# Editing a nanobody against bacterial pyridoxamine 5'-phosphate oxidase

The starting design was a nanobody (VHH) that sat against helices and strands of a bacterial pyridoxamine 5'-phosphate oxidase, using all three complementarity-determining regions (CDRs). All structures and outcomes described here were computed, not measured.

Target sequence: MTQEQILQFINSNPACHLATVEGDQPRVRGMLAYRADSSGLIFHTGKAKALAKQILLNKHVEVCFNSPDTQIRVAGLAEIVEDLDLKKEIVEARPFMKPWIEKHGYDLFIVFRLTQCQAAVWTMATNFEPTRYQKIC

Starting design: QVQLAETGGGLVQPGGARTLSCAASESIQYFYSMGWYRQAPGKPRELVAEINFEGKKTYGDSLKGRFTISRDNAANTVNLQMNNLAPEDTALYYCNARVLDGDWLVDYWGQGTQVTVSS

The two are predicted to dock like this:
Amino acid sequence: MTQEQILQFINSNPACHLATVEGDQPRVRGMLAYRADSSGLIFHTGKAKALAKQILLNKHVEVCFNSPDTQIRVAGLAEIVEDLDLKKEIVEARPFMKPWIEKHGYDLFIVFRLTQCQAAVWTMATNFEPTRYQKIC
Amino acid sequence: QVQLAETGGGLVQPGGARTLSCAASESIQYFYSMGWYRQAPGKPRELVAEINFEGKKTYGDSLKGRFTISRDNAANTVNLQMNNLAPEDTALYYCNARVLDGDWLVDYWGQGTQVTVSS
């Protein structure tokens, strides 16, 4: 798959699982990715969640996206984005976030970006092939 | 905390019809999705119908086009129209709502309403 095809796959399959590191312990949780393009992958979370502290202490993460027949893993560096205009853009695009913002406010709404992204594509046709990462952002 | 209340269950004859309704304690227009699941005794809970924030509807494989989900934002309800009911449709029917909690979808469930199709 090309870089463009990988990014389109991610935008079409935003439900994913994000791995972070807490000390020596891997941690993982479900995430709803916001956007993937050549500048990176955009996610959002709540400031009070453990994820937010974990990426501040160790920015190395990996995320797994799935369709019925395809899996794409993306390794990258998580960086918090301090941008109120981006937070407002996300809430406008995702109106189902409005109750959360009303209750908690924008200050507790954390946006982060994955950069230096390397992707690996899996299908049944490549099941026994070595995992190969390629740069996508 | 989102609270969901189902109504419309009861006893129905084979071939009959029934409408289930789910009222939410918060405005449903900002939910990611709402839907109906069912569970018969000794079986896993299964998807019946779901409608997302864009109005896209998804139905369980076993329904054969007999069920229709709809959303009424003015009434703040999600409804399931069930037609041509058969004994295999006997189950406890649960309302579900999915709400984004900062980064992930949280499921809320009603207590369920029993639909019994007597042979």

Numbering is sequential along each chain, not by an antibody scheme. Target residues are labelled as such, and all others are the binder's.

Y30 in CDR1 lay against target P95, K98 and P99, while Y32 (CDR1) and F53 (CDR2) met target F96 in the same helical stretch. CDR3 supplied the rest: nonpolar packing from L100 and W104, a backbone hydrogen bond from G102, and salt bridges from D101 and D103 to target K49. Each trial edited the best design so far, called the reference, and was compared with it.

## Trial 1

F53→S + L100→Q made two nonpolar residues polar. Both had touched target F96, and L100 also met target L32 and M97. The result was a large predicted loss, with no reliable placement of the binder. Removing hydrophobic cover from this patch was a plausible cause.

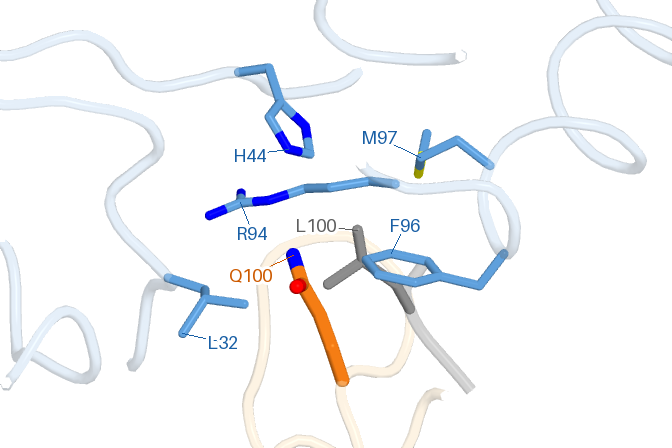
L100→Q near target L32, F96 and M97, with the old side chain gray, the new one orange and target residues blue. Throughout, dashed lines are the polar contacts of just the one model drawn; only those that persist from model to model count as bonds in the text.

## Trial 2

Y32→D + F53→D + G102→S replaced two rings resting on target F96 and the glycine bonded to target H44. Together they were predicted to impair binding severely, and the pose became uncertain. Carboxylates are costly to bury and probably suited the target's phenyl ring poorly.

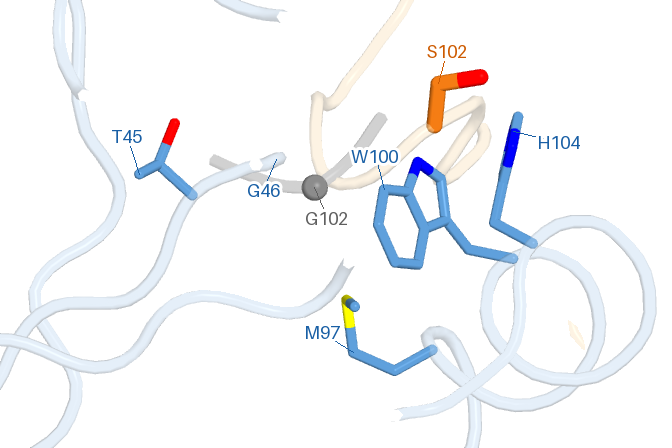
G102→S laid onto the reference pose, near target T45, G46 and W100.

## Trial 3

In F31→L + Y32→V + D103→I, the first two positions lay at target F96, which F31 only grazed. D103 had hydrogen-bonded to target T45 and the target L32 backbone, and paired with target K49. A large predicted loss followed, leaving no dependable pose. Isoleucine's inability to make polar side-chain bonds may have contributed, as may the lost rings.

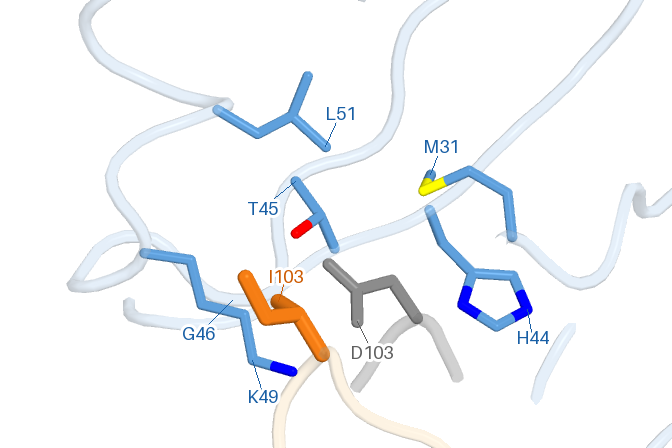
D103→I superimposed on the reference pose, near target M31, T45 and K49.

## Trial 4

F31→M + R98→K + L100→Y changed a marginal neighbour of target F96, a residue without persistent contact, and the leucine against target L32, F96 and M97. The combination was predicted to improve binding and became the reference.

Y100 kept the leucine's partners and added packing and a hydrogen bond with target H44, while M31 stayed marginal and K98 unengaged. W104 and L105 now touched target L32. D101 traded its hydrogen bonds for a backbone bond to target W100, and G102 lost its bond to target H44. Longer reach at position 100 was a likely benefit, although no edit was isolated.

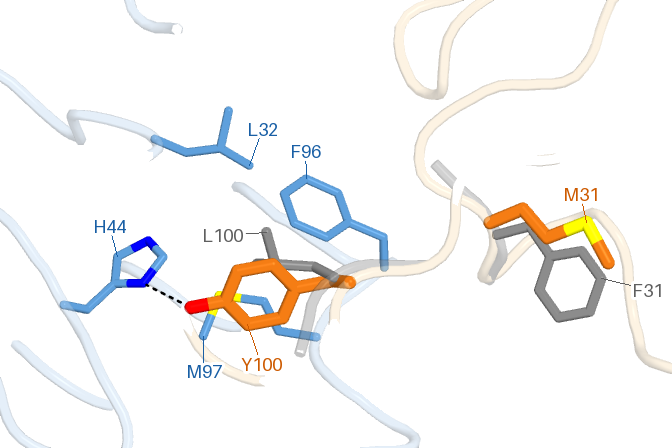
L100→Y + F31→M with target L32, H44, F96 and M97.

## Trial 5

M34→V + Y100→M altered a CDR1 residue with no lasting target contact and the tyrosine bonded to target H44. This brought a predicted gain, and both edits were carried into the new reference.

M100 packed against target L32, H44, F96 and M97 without the tyrosine's hydrogen bond. D101 and G102 recovered their original hydrogen bonds, while W104 and L105 left target L32. Flexible methionine may have filled the site while letting the loop settle, though an indirect effect of V34 remained possible.

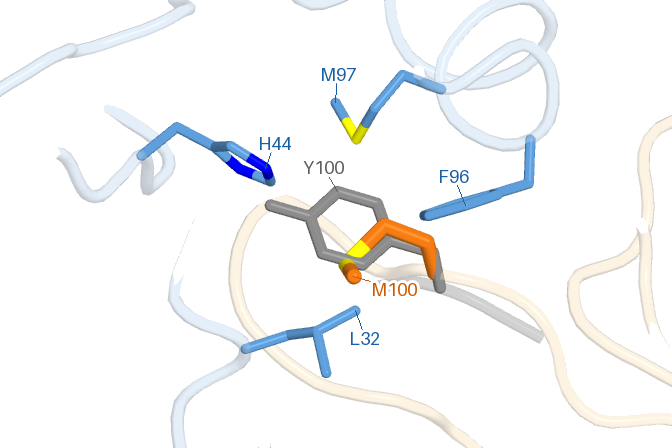
Y100→M among target L32, H44, F96 and M97.

## Trial 6

F53→N + G102→S + D103→F replaced a ring now touching target P95 and F96, the glycine at target H44, and the aspartate bonded to target T45 and K49. The predicted loss was large, and no trustworthy pose emerged. A bulky phenyl group probably fitted the aspartate's polar surroundings poorly, but the other edits could also have mattered.

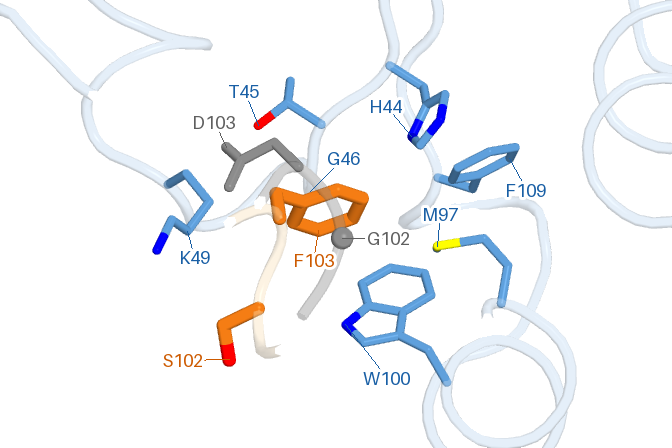
D103→F + G102→S near target H44, T45 and K49.

## Trial 7

Y30→P + D103→S removed the ring spanning target P95, K98 and P99 and the carboxylate engaging target T45 and K49. The pair was predicted to impair binding greatly.

P30 reached only target P99. S103 kept the packing and backbone bond but lost the hydrogen bond to target T45 and the salt bridge, and D101's hydrogen bonds rearranged. Both replacements seemed too small to do their predecessors' work, and serine also lacked the charge.

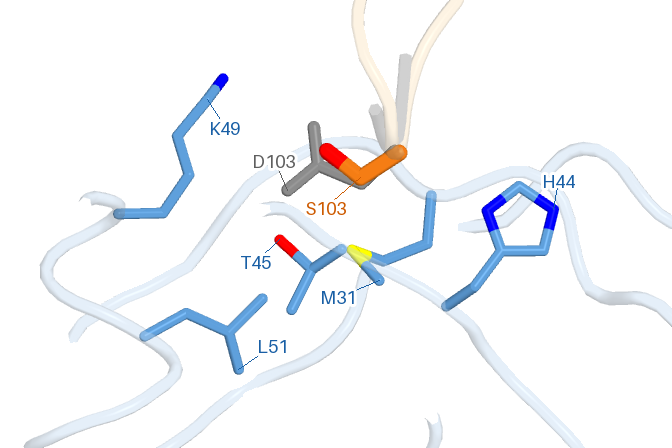
D103→S beside target M31, T45 and K49.

## Trial 8

D101→E + W104→Y lengthened the acid bonded to target K49 and W100 and shrank the ring lying on target A15, G30 and M31. A large predicted loss resulted.

E101 retained only the backbone bond to target K49, and Y104 no longer reached target A15. Since the salt bridge vanished despite the conserved charge, side-chain length probably mattered at position 101.

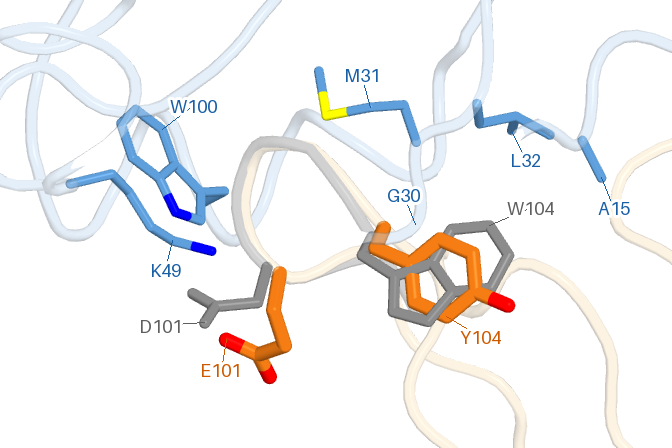
W104→Y + D101→E with target A15, G30, M31, K49 and W100.

## Trial 9

Y32→V + D101→T + G102→L changed the residues contacting, respectively, target F96, target K49 and W100, and target H44. These edits were predicted to impair binding sharply.

V32 kept its contact, and L102 kept its bond while adding packing against target G46, W100 and L108. However, T101 merely brushed target W100, and M100 and W104 lost target M97 and A15, respectively. Y30 exchanged target K98 for target F96. The added packing apparently could not offset the lost bonds and disturbed neighbours.

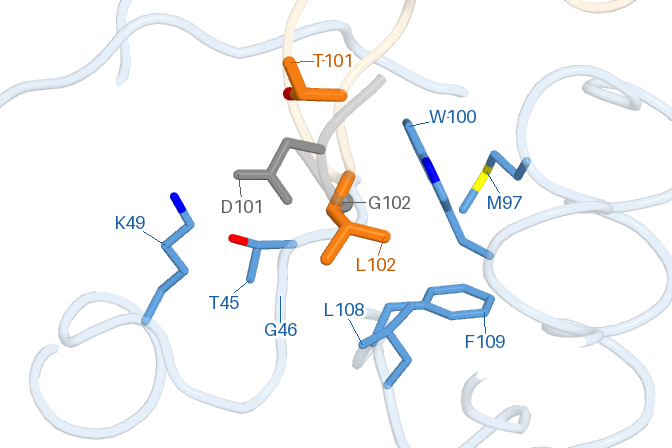
G102→L + D101→T near target G46, K49, W100 and L108.

## Trial 10

E54→D + M100→Y shortened a CDR2 acid without stable contact and replaced the methionine against target L32, H44, F96 and M97. The outcome was a predicted loss.

Y100 again hydrogen-bonded to target H44, and the neighbouring contacts shifted as in trial 4, costing D101 and G102 their original hydrogen bonds. Together with trial 5, this suggested that methionine suited the loop better than tyrosine, although each comparison included a second edit.

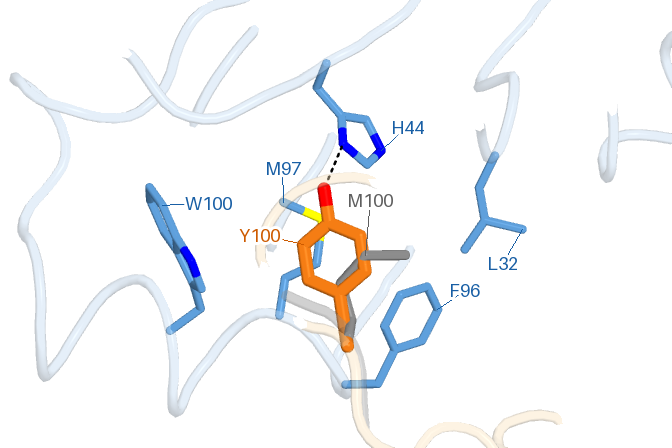
M100→Y among target L32, H44, F96 and M97.

## Trial 11

Y30→V + M100→L exchanged the ring on target P95, K98 and P99 and returned position 100, which touched target L32, H44, F96 and M97, to leucine. This gave a large predicted loss. V30 held only target P99, and L100 fell short of target H44, so reduced coverage at both sites was the likely explanation.

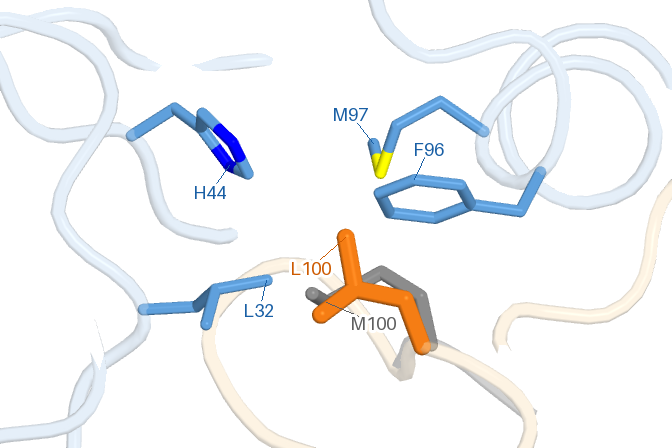
M100→L beside target L32, H44, F96 and M97.

## Trial 12

F53→I + D103→G replaced the ring against target P95 and F96 and deleted the side chain bonded to target T45 and K49. The edits were predicted to impair binding heavily, and the binder could not be placed with confidence. Glycine may have loosened CDR3 as well as removing its polar anchor, although the effect of I53 could not be separated.

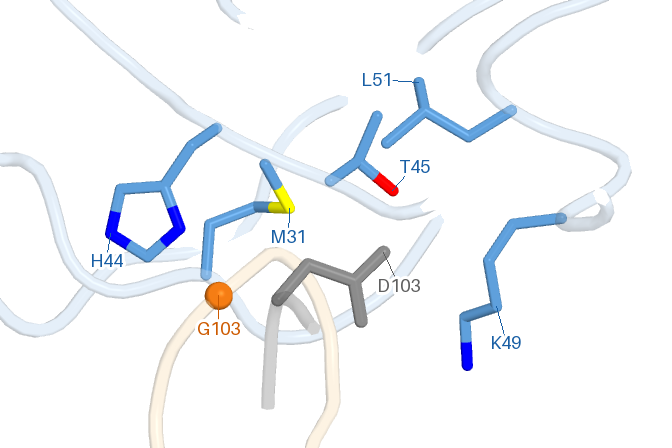
D103→G near target M31, T45 and K49.

## Trial 13

Y30→R + Y32→D + D101→G put charges in place of both tyrosines on the helical patch around target F96 and removed a partner of target K49. The predicted loss was large, with no credible pose. Giving up aromatic packing and a salt bridge together probably left too little support.

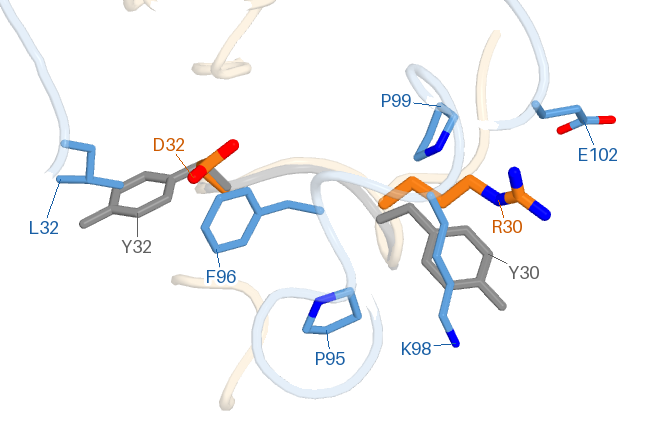
Y30→R + Y32→D overlaid on the reference pose, near target P95, F96, K98 and P99.

## Trial 14

Y30→V + D103→L + W104→N altered the tyrosine on target P95, K98 and P99, the aspartate at target T45 and K49, and the tryptophan on target A15, G30 and M31. They produced a large predicted loss and a shifted pose.

V30 grazed target F96, L103 met target T45, M97 and W100, and N104 moved to target R29. Binder K98 and L105 reached target A15, but D101 lost its salt bridge. The new contacts appeared to be poor substitutes for the original CDR3 anchors.

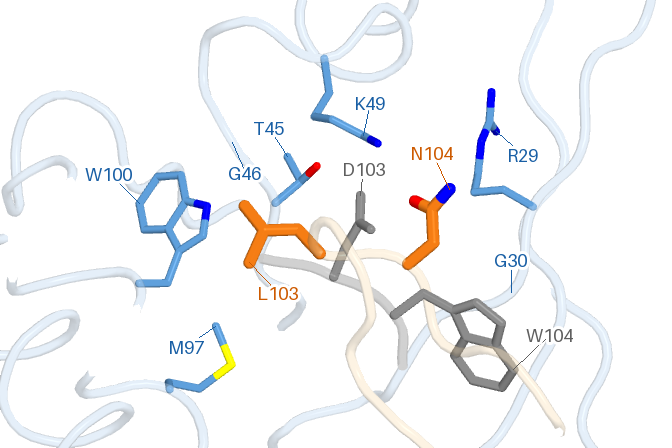
D103→L + W104→N with target R29, T45, M97 and W100.

## Trial 15

Y32→S + W104→L took one ring from target F96 and another from target A15, G30 and M31. This was predicted to impair binding strongly.

S32 still touched target F96, but L104 only skimmed target G30 and M31. Y30 also lost target P95, and D101 its bond to target W100. Leucine probably could not cover the strand surface as a flat ring did, though S32 may have shared responsibility.

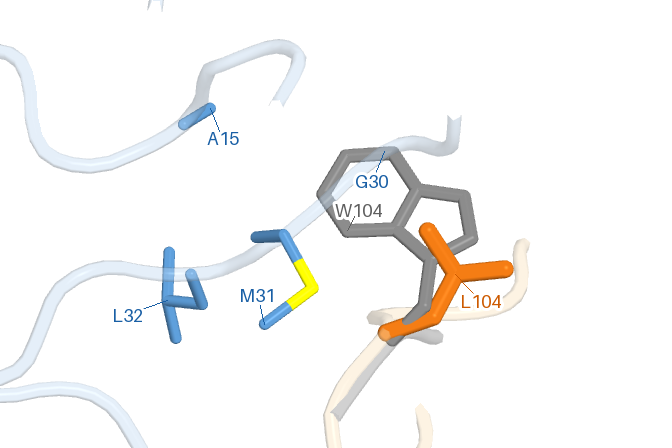
W104→L beside target A15, G30 and M31.

## Trial 16

N52→D + W104→Y changed a CDR2 residue lacking sustained contact and the tryptophan on target A15, G30 and M31. Predicted binding was essentially unchanged, and the reference was kept.

D52 remained unengaged, Y104 covered target G30 and M31, and D101 lost its bond to target W100. Tyrosine therefore seemed adequate here. Unless D52 compensated for it, this pointed to D101→E as the main liability in trial 8.

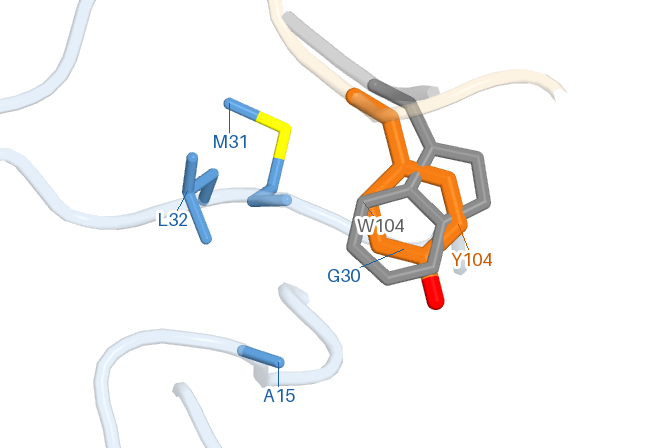
W104→Y beside target A15, G30 and M31.

## Trial 17

G102→R + D103→Y enlarged the glycine bonded to target H44 and the aspartate paired with target K49. A large predicted loss followed, without a reliable pose. Crowding, and a positive charge replacing a negative one near the target lysine, were plausible causes.

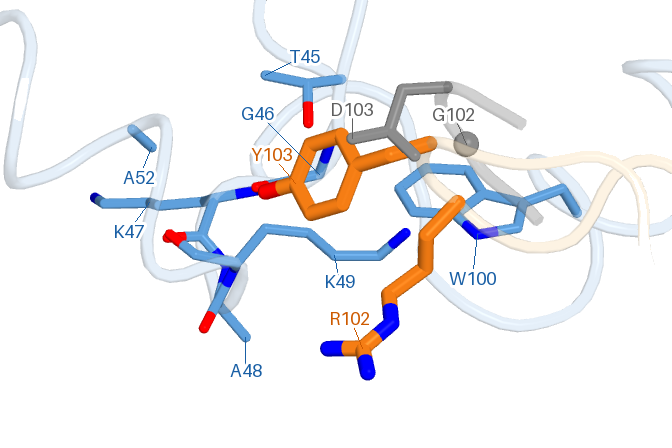
D103→Y + G102→R laid onto the reference pose, near target T45, G46 and K49.

## The final design and what the target favors

The best design came from trial 5. It carried F31→M + M34→V + R98→K + L100→M, with a large predicted gain over the start and a confidently modelled interface.

Final design: QVQLAETGGGLVQPGGARTLSCAASESIQYMYSVGWYRQAPGKPRELVAEINFEGKKTYGDSLKGRFTISRDNAANTVNLQMNNLAPEDTALYYCNAKVMDGDWLVDYWGQGTQVTVSS

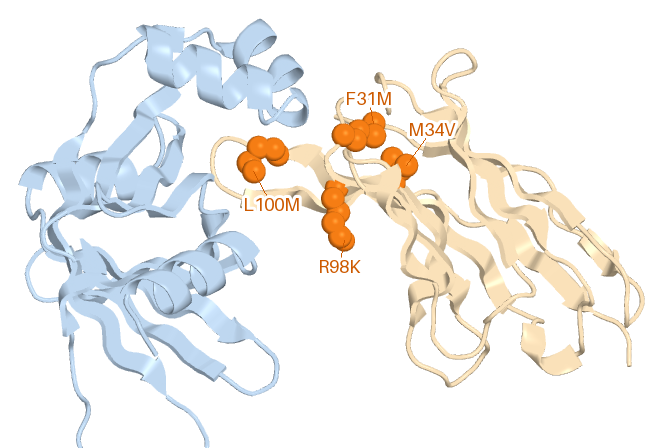
The final complex, with the target pale blue, the binder pale orange and side chains differing from the start as orange spheres.

The predictions favored aromatic residues at binder positions 30, 32 and 53, covering the helical patch around target P95, F96 and P99. In CDR3, they favored flexible, nonpolar methionine at 100, reaching target L32, H44, F96 and M97. Next came aspartates at 101 and 103, both paired with target K49, with glycine between them. Position 104 did best with an aromatic ring over target G30 and M31, either tryptophan or apparently tyrosine.

The predictions disfavored small or charged replacements for the rings, bulk at 102, and removal of either aspartate, probably even for glutamate at 101. Because edits always came in groups, these preferences remain inferences, and the contributions of binder M31, V34 and K98 were not explained by their contacts.